User: The target is a DUF952 domain-containing protein from a Bacillota bacterium, possibly just one domain of it. What is the site like?

Expert: It is mostly helices and loops, with aromatic and other hydrophobic side chains among charged ones. All structures and binding outcomes here are computational predictions, not measurements.

User: Here is the target: MIYHITMPEIYEPMKEAGEYKIPTMEWEGFIHCLKRNQLLKVANGNYRDAKKIILLCIDETKVTSKVVEEDLYGMGETFVHVYGPINKEAVIRAVEWKPGKEGFTLPAGV

And the starting 73-residue minibinder: MKTKKISREEVADLLNSGEAEPSFIPDGKRNPFVEPAKNGLYYIYIPINDDEYEELEFDDKQEFVDAVKKLKQ

The two are predicted to dock like this:
Amino acid sequence: MIYHITMPEIYEPMKEAGEYKIPTMEWEGFIHCLKRNQLLKVANGNYRDAKKIILLCIDETKVTSKVVEEDLYGMGETFVHVYGPINKEAVIRAVEWKPGKEGFTLPAGV
Amino acid sequence: MKTKKISREEVADLLNSGEAEPSFIPDGKRNPFVEPAKNGLYYIYIPINDDEYEELEFDDKQEFVDAVKKLKQ
């Protein structure tokens, strides 16, 4: 299971398109995905001012684009990169995730 | 490239509307935000302090892409 954090306004149009792709693919060539143990730091860092985010739970074995776990920027930590769109069948869950008073905590069943 | 200051609240509004996305930087502390292509213009929002960002405006896609890549180094 790999994960992607996005915003409702980005995610909602993609539900009907049958695949998920984002503007950052145009210059990076991949979608940035996370391992489960990276979720809280990214949510509470990058998305700390978000009122609500969408957590995509992705079965990497069903992803048709190339999936690579790598440390692309030499920062001492690997992340999962999907080099192309994420097909709809690979998205197992889309979880609405809201922060509590002290920030994000993992949603039920994640 | 033009620059000006904008508030954390303005960047938060852009994040919550889906117009700007966090640029991934593994340190997780104060992340830049990027807003690709709006009316032929591209934006990077770099944190100055807890409440303010510097807005960088680009009218050239390659210059914007190069600037985003430099932030990730």
């Amino acid at each position: 299971m790999i994960y992607h954090i996005t915003m409702p306004e980005i995610y909602e149009p993609m539900k009907e398109a049958g695949e998920y792709k984002i503007p950052t693919m145009e210059w990076e060539g991949f979608i940035h995905c996370l391992k489960r143990n990276q979720l809280l730091k990214v949510a509470n860092g990058n998305y700390r001012d978000a009122k609500k985010i969408i957590l995509l739970c992705i079965d990497e074995t069903k992803v048709t684009s190339k999936v690579v776990e790598e440390d692309l920027y030499g920062m001492g930590e690997t992340f999962v990169h999907v080099y192309g769109p994420i097909n709809k069948e690979a998205v197992i869950r889309a979880v609405e995730w809201k922060p509590g008073k002290e920030g994000f905590t993992l949603p039920a069943g994640v | 490239m033009k620059t000006k200051k904008i508030s954390r609240e303005e960047v938060a509004d852009l994040l919550n509307s889906g117009e700007a996305e966090p640029s991934f930087i593994p340190d997780g502390k104060r992340n830049p935000f990027v807003e690709p292509a709006k009316n032929g213009l591209y934006y990077i929002y770099i944190p100055i302090n807890d409440d303010e960002y510097e807005e960088l405006e680009f009218d050239d896609k390659q210059e914007f892409v190069d600037a985003v890549k430099k932030l990730k180094q």

The first round mutates the binder's leucine 15 to alanine, glycine 18 to isoleucine and valine 34 to threonine. What happens?

Expert: Leu15 packs against target Met7, Tyr47 and Ala50, Gly18 grazes target Glu9 and Ile10, and Val34 meets target Trp27. The modelled interaction gets much weaker, with no reliable pose. Lost hydrophobic packing may be responsible. The starting design remains the template, the best so far, which each round builds on and is compared with.

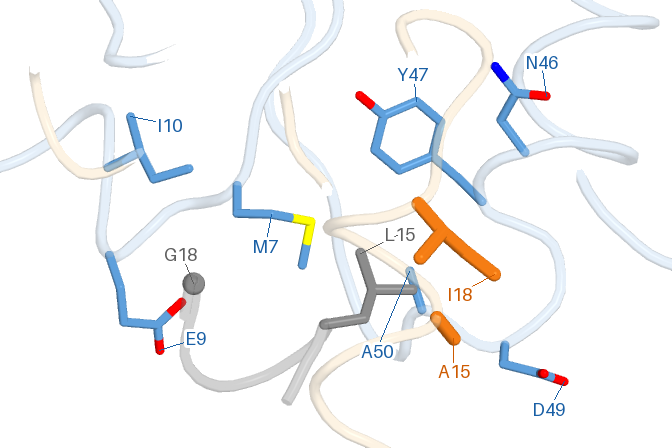
Leucine 15 to alanine and glycine 18 to isoleucine, overlaid on the template's pose near target Met7, Ile10 and Tyr47, with old side chains gray, new ones orange and target residues blue. Here and below, any dashes link polar atoms that lie close in one sampled model; a bond that most other predictions lack is treated as absent in the text.

User: What about leucine 15 to isoleucine, proline 26 to methionine and lysine 72 to serine?

Expert: Besides Leu15's packing, Pro26 touches target Met75, and Lys72 meets target Tyr73 and salt-bridges target Glu28. The modelled interaction weakens. The pose shifts and the Tyr47, Met75 and Glu28 contacts go, so any of these mutations could contribute.

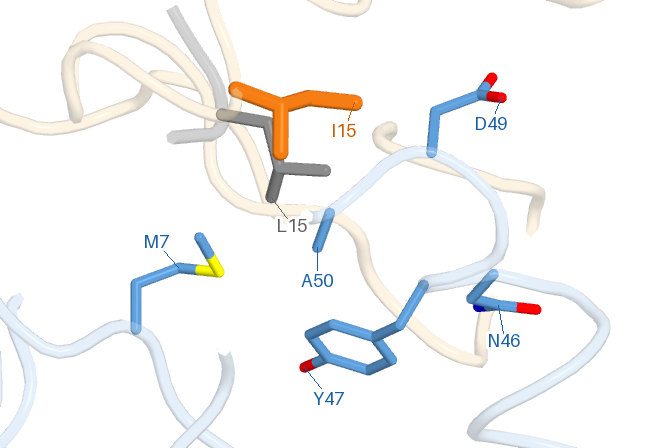
Leucine 15 to isoleucine, near target Met7, Tyr47 and Ala50.

User: Glutamate 21 to isoleucine, with isoleucine 25 to methionine?

Expert: Glu21 rests on target Ile10; Ile25 has no steady contact. The modelled interaction gets stronger, making this the template. Ile21 reaches target Ile10, Pro23 and Thr24, a patch that probably prefers a hydrophobic partner, while Met25 stays unengaged.

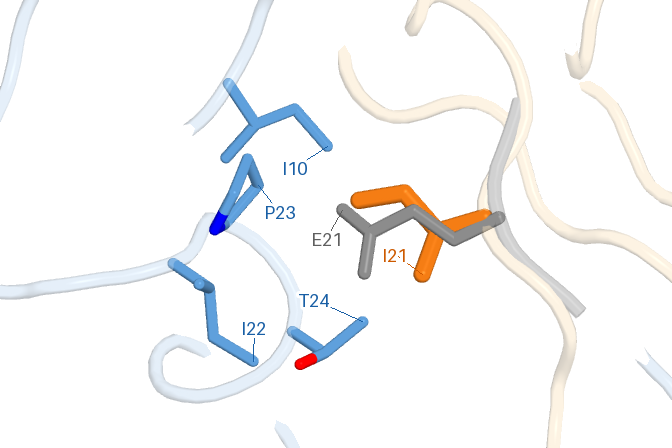
Glutamate 21 to isoleucine, near target Ile10, Pro23 and Thr24.

User: Proline 22 to lysine, proline 36 to arginine and lysine 72 to tyrosine?

Expert: Pro22 lies on target Asn46 and Tyr47, Pro36 on target Pro23 and Trp27, and Lys72 on target Glu28 and Tyr73. The result is a far weaker modelled interaction and no dependable pose. Flexible, charged replacements for the prolines may loosen the loops.

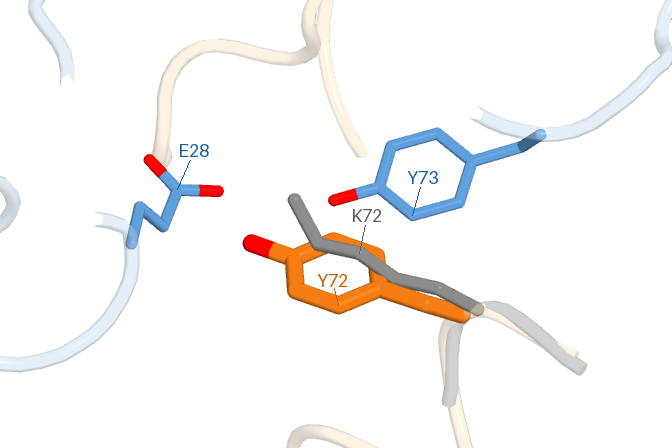
Lysine 72 to tyrosine, overlaid on the template's pose near target Glu28 and Tyr73.

User: Arginine 8 to asparagine, asparagine 16 to lysine and proline 26 to threonine?

Expert: Arg8 salt-bridges target Asp49, Asn16 hydrogen-bonds to the target backbone at Asp49 and Lys51, and Pro26 touches target Met75. The modelled interaction weakens sharply, leaving the pose uncertain. Plausibly, the first helix loses its polar anchors.

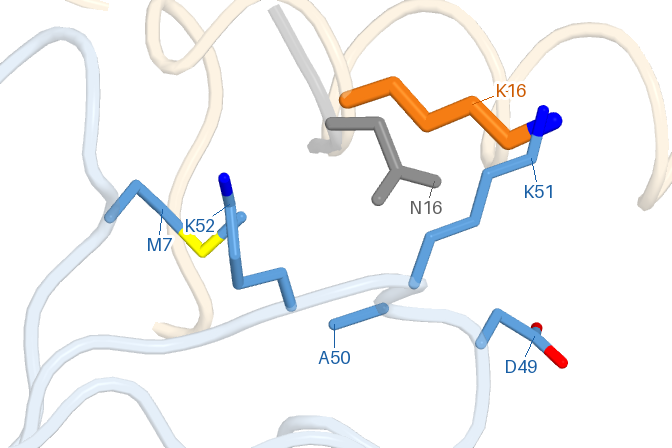
Asparagine 16 to lysine, overlaid on the template's pose near target Asp49 and Lys51.

User: Lysine 5 to arginine and asparagine 31 to arginine?

Expert: Lys5 has no stable contact; Asn31 hydrogen-bonds to target Asn46. The modelled interaction is essentially unchanged, so the template stays. Arg5 remains unengaged and Arg31 only brushes Asn46, suggesting that bond is dispensable.

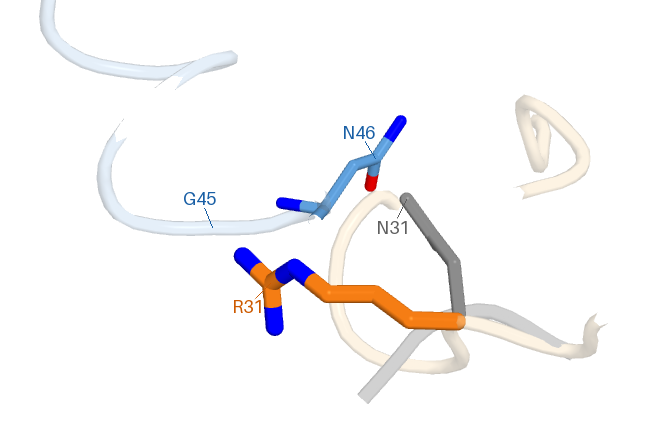
Asparagine 31 to arginine, near target Gly45 and Asn46.

User: Phenylalanine 24 to proline, glutamate 35 to leucine and valine 68 to tyrosine?

Expert: Phe24 contacts target His32, Met75 and Phe79, Glu35 nothing consistently, and Val68 target Trp27. Together these strengthen the modelled interaction and are carried forward. Pro24 keeps only Met75, Leu35 adds no contact, and binder Lys72 loses its salt bridge. But Tyr68 packs against target Trp27 and Glu28 and hydrogen-bonds to the latter, which may outweigh the losses.

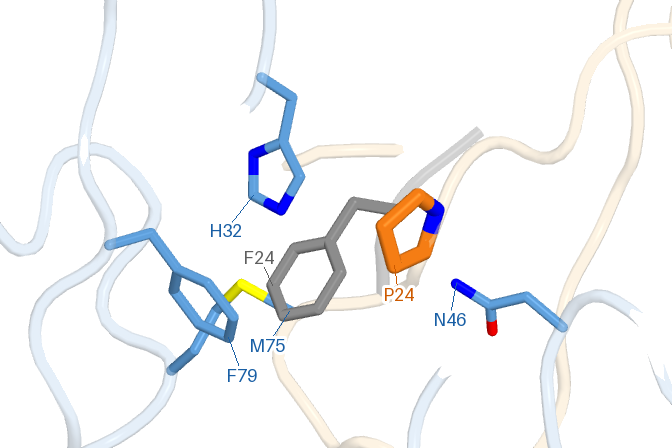
Phenylalanine 24 to proline, near target His32, Met75 and Phe79.

User: Asparagine 16 to glutamate, proline 22 to valine and tyrosine 68 to phenylalanine?

Expert: Asn16 bonds to the target backbone, Pro22 meets target Asn46 and Tyr47, and Tyr68 bonds to target Glu28. The modelled interaction gets much weaker. Val22 and Phe68 preserve the packing, but the hydrogen bonds at 16 and 68 vanish, a likely cause.

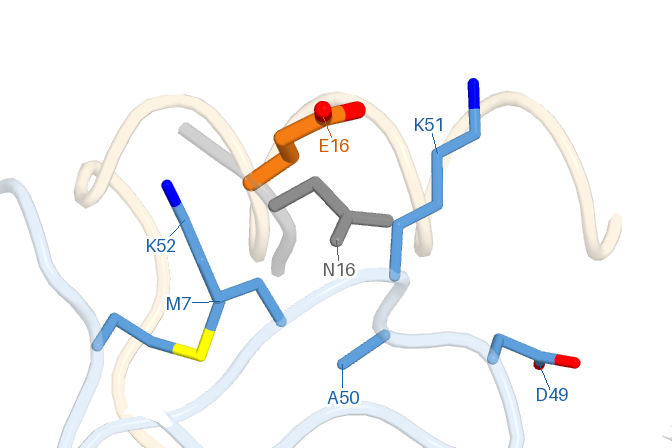
Asparagine 16 to glutamate, near target Asp49, Ala50 and Lys51.

User: Alanine 12 to threonine, valine 65 to arginine and tyrosine 68 to phenylalanine?

Expert: Ala12 touches target Asp49, while Val65 and Tyr68 meet target Trp27. A weaker modelled interaction follows. Thr12 hydrogen-bonds to Asp49 and Arg65 to target Glu26's backbone, apparently without repaying the loss of Val65's packing and Tyr68's hydroxyl.

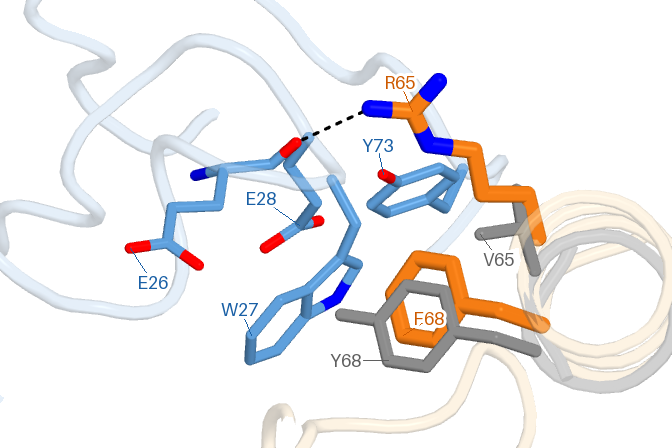
Tyrosine 68 to phenylalanine and valine 65 to arginine, near target Glu26, Trp27 and Glu28.

User: Asparagine 31 to arginine, tyrosine 68 to methionine and lysine 72 to methionine?

Expert: These currently touch target Asn46, Trp27 with Glu28, and Tyr73, respectively. The modelled interaction weakens. Arg31 hydrogen-bonds to Asn46 and Met72 adds packing on Glu28, but Met68 cannot replace tyrosine's hydrogen bond, and binder Pro36 leaves Trp27. Those losses may dominate.

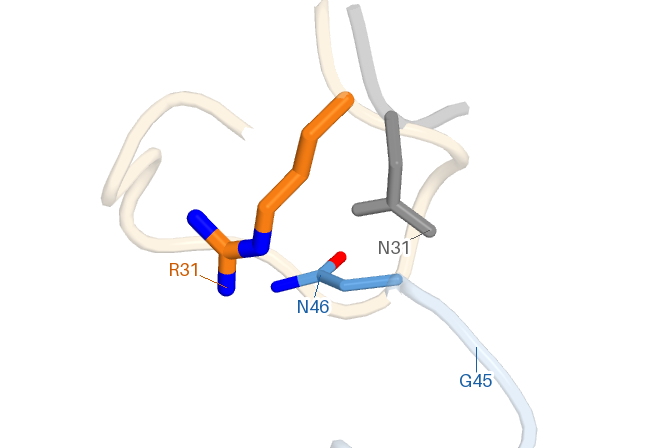
Asparagine 31 to arginine, beside target Gly45 and Asn46.

User: Asparagine 16 to tryptophan, isoleucine 21 to methionine and proline 26 to tryptophan?

Expert: Asn16 holds the target backbone, Ile21 covers target Ile10 and Ile22 through Thr24, and Pro26 now meets target Tyr73. The modelled interaction becomes far weaker, and no convincing pose emerges. Tryptophan may be too bulky at 16 or 26.

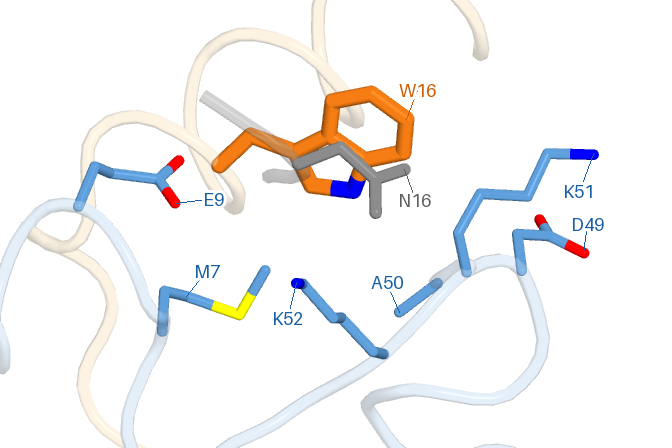
Asparagine 16 to tryptophan, near target Met7, Asp49 and Lys51.

User: Proline 36 to isoleucine and tyrosine 68 to histidine?

Expert: Pro36 contacts target Pro23 and Trp27; Tyr68 contacts target Trp27 and Glu28. Here the modelled interaction gets weaker. Ile36 disengages, and His68 retains only packing on Glu28. Binder Leu35 reaches Trp27 instead, seemingly an insufficient substitute.

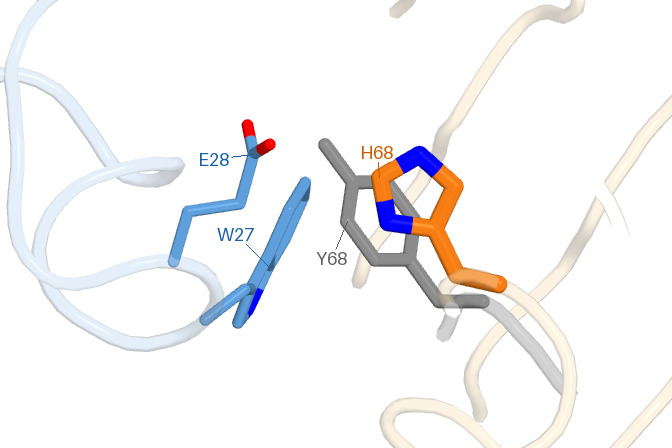
Tyrosine 68 to histidine, near target Trp27 and Glu28.

User: Isoleucine 48 to leucine, leucine 56 to alanine and lysine 69 to histidine?

Expert: None of these consistently touches the target. The modelled interaction strengthens, giving a new template. His69 just grazes target Trp27 and Tyr73, and the others remain unengaged, so their own contacts explain little. The effect may be indirect: binder Asp27 now salt-bridges target Lys41, while binder Pro24 meets target His32 and binder Pro26 returns to target Met75.

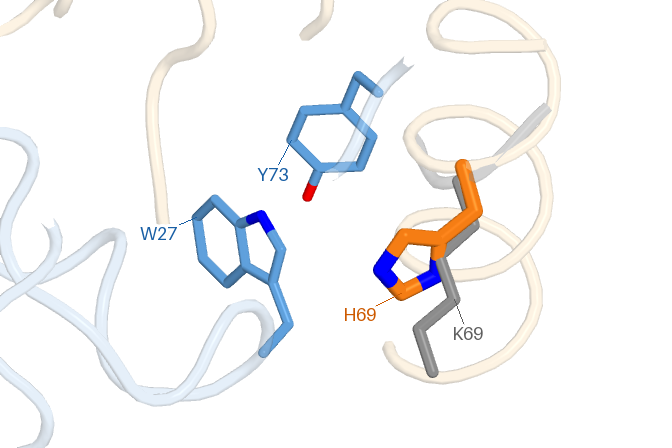
Lysine 69 to histidine, near target Trp27 and Tyr73.

User: Leucine 15 to valine and aspartate 27 to alanine?

Expert: Leu15 spans target Met7, Tyr47 and Ala50; Asp27 pairs with target Lys41, though close to the like-charged target Glu77. The modelled interaction is much weaker. Val15 reaches only Met7 and Ala27 loses the salt bridge; both probably matter.

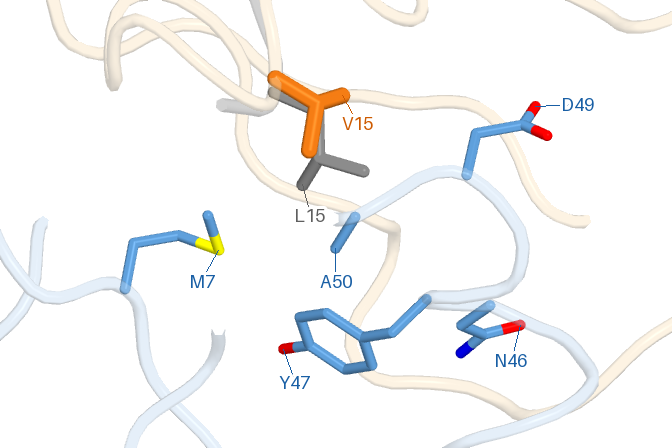
Leucine 15 to valine, near target Met7, Tyr47 and Ala50.

User: Alanine 12 to asparagine, aspartate 27 to glutamate and phenylalanine 64 to leucine?

Expert: Their target partners are Asp49, Lys41 and Trp27, respectively. This greatly weakens the modelled interaction. Asn12 still touches Asp49, but Glu27 and Leu64 lose their partners. Keeping charge or hydrophobicity seems insufficient without the matching shape.

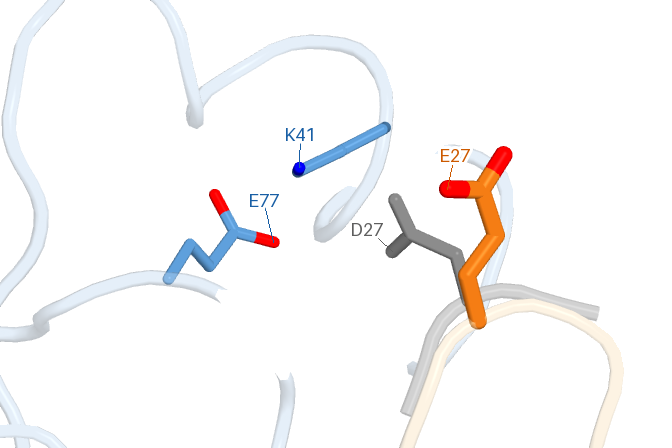
Aspartate 27 to glutamate, near target Lys41 and Glu77.

User: Proline 24 to glycine and aspartate 27 to tyrosine?

Expert: Pro24 rests on target His32, and Asp27 pairs with target Lys41. The modelled interaction gets weaker. Gly24 only skims target Tyr73 and Tyr27 finds no steady partner. A floppier loop without its salt bridge could explain it.

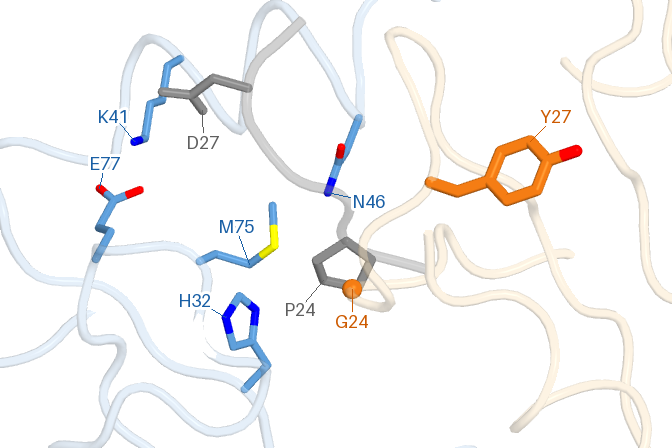
Proline 24 to glycine and aspartate 27 to tyrosine, near target His32 and Lys41.

User: Arginine 8 to leucine, tyrosine 68 to phenylalanine and lysine 72 to arginine?

Expert: Arg8 pairs with target Asp49, Tyr68 bonds to target Glu28, and Lys72 touches target Tyr73. The modelled interaction weakens substantially. Arg72 keeps its contact, but Leu8 hardly reaches Asp49 and Phe68 lacks the hydroxyl, so missing polar bonds are the likely cause.

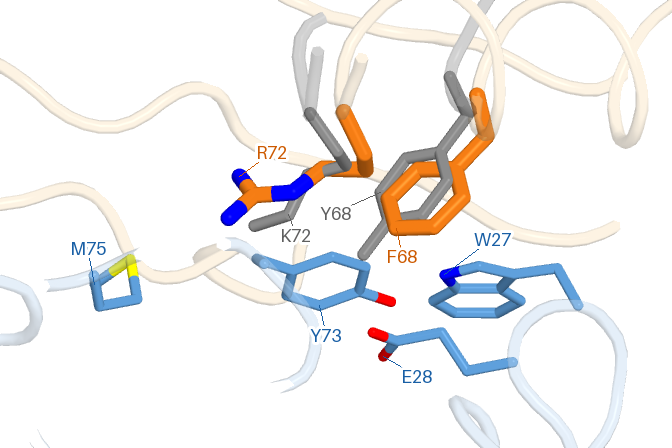
Tyrosine 68 to phenylalanine and lysine 72 to arginine, near target Trp27, Glu28 and Tyr73.

User: Which design comes out best?

Expert: The template from round thirteen, with a confidently predicted interface and a far stronger modelled interaction than the start. It carries Ile21, Pro24, Met25, Leu35, Leu48, Ala56, Tyr68 and His69.

Its sequence is: MKTKKISREEVADLLNSGEAIPSPMPDGKRNPFVLPAKNGLYYIYIPLNDDEYEEAEFDDKQEFVDAYHKLKQ

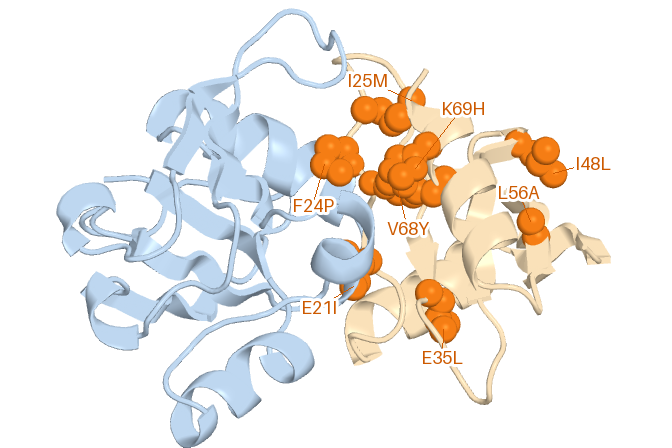
The whole final complex, with the target pale blue, the binder pale orange and side chains that differ from the start as orange spheres.

User: So what does this target want from a binder?

Expert: Mutations came in groups, so individual roles are inferred. The predictions favor hydrophobic cover for target Trp27 from binder Val34, Pro36, Phe64, Val65 and Tyr68, whose hydroxyl also bonds to target Glu28. They favor leucine at binder position 15 against target Met7, Tyr47 and Ala50, isoleucine at 21 beside target Ile10, and loop prolines at 22, 24 and 26.

The favored polar anchors are binder Arg8 for target Asp49, binder Asn16 for the neighboring target backbone, and binder Asp27 for target Lys41. The predictions argue against shrinking or reshaping Leu15, putting charge or bulk at 16, dropping Tyr68's hydroxyl, or trading away hydrophobic packing around target Trp27 for new hydrogen bonds.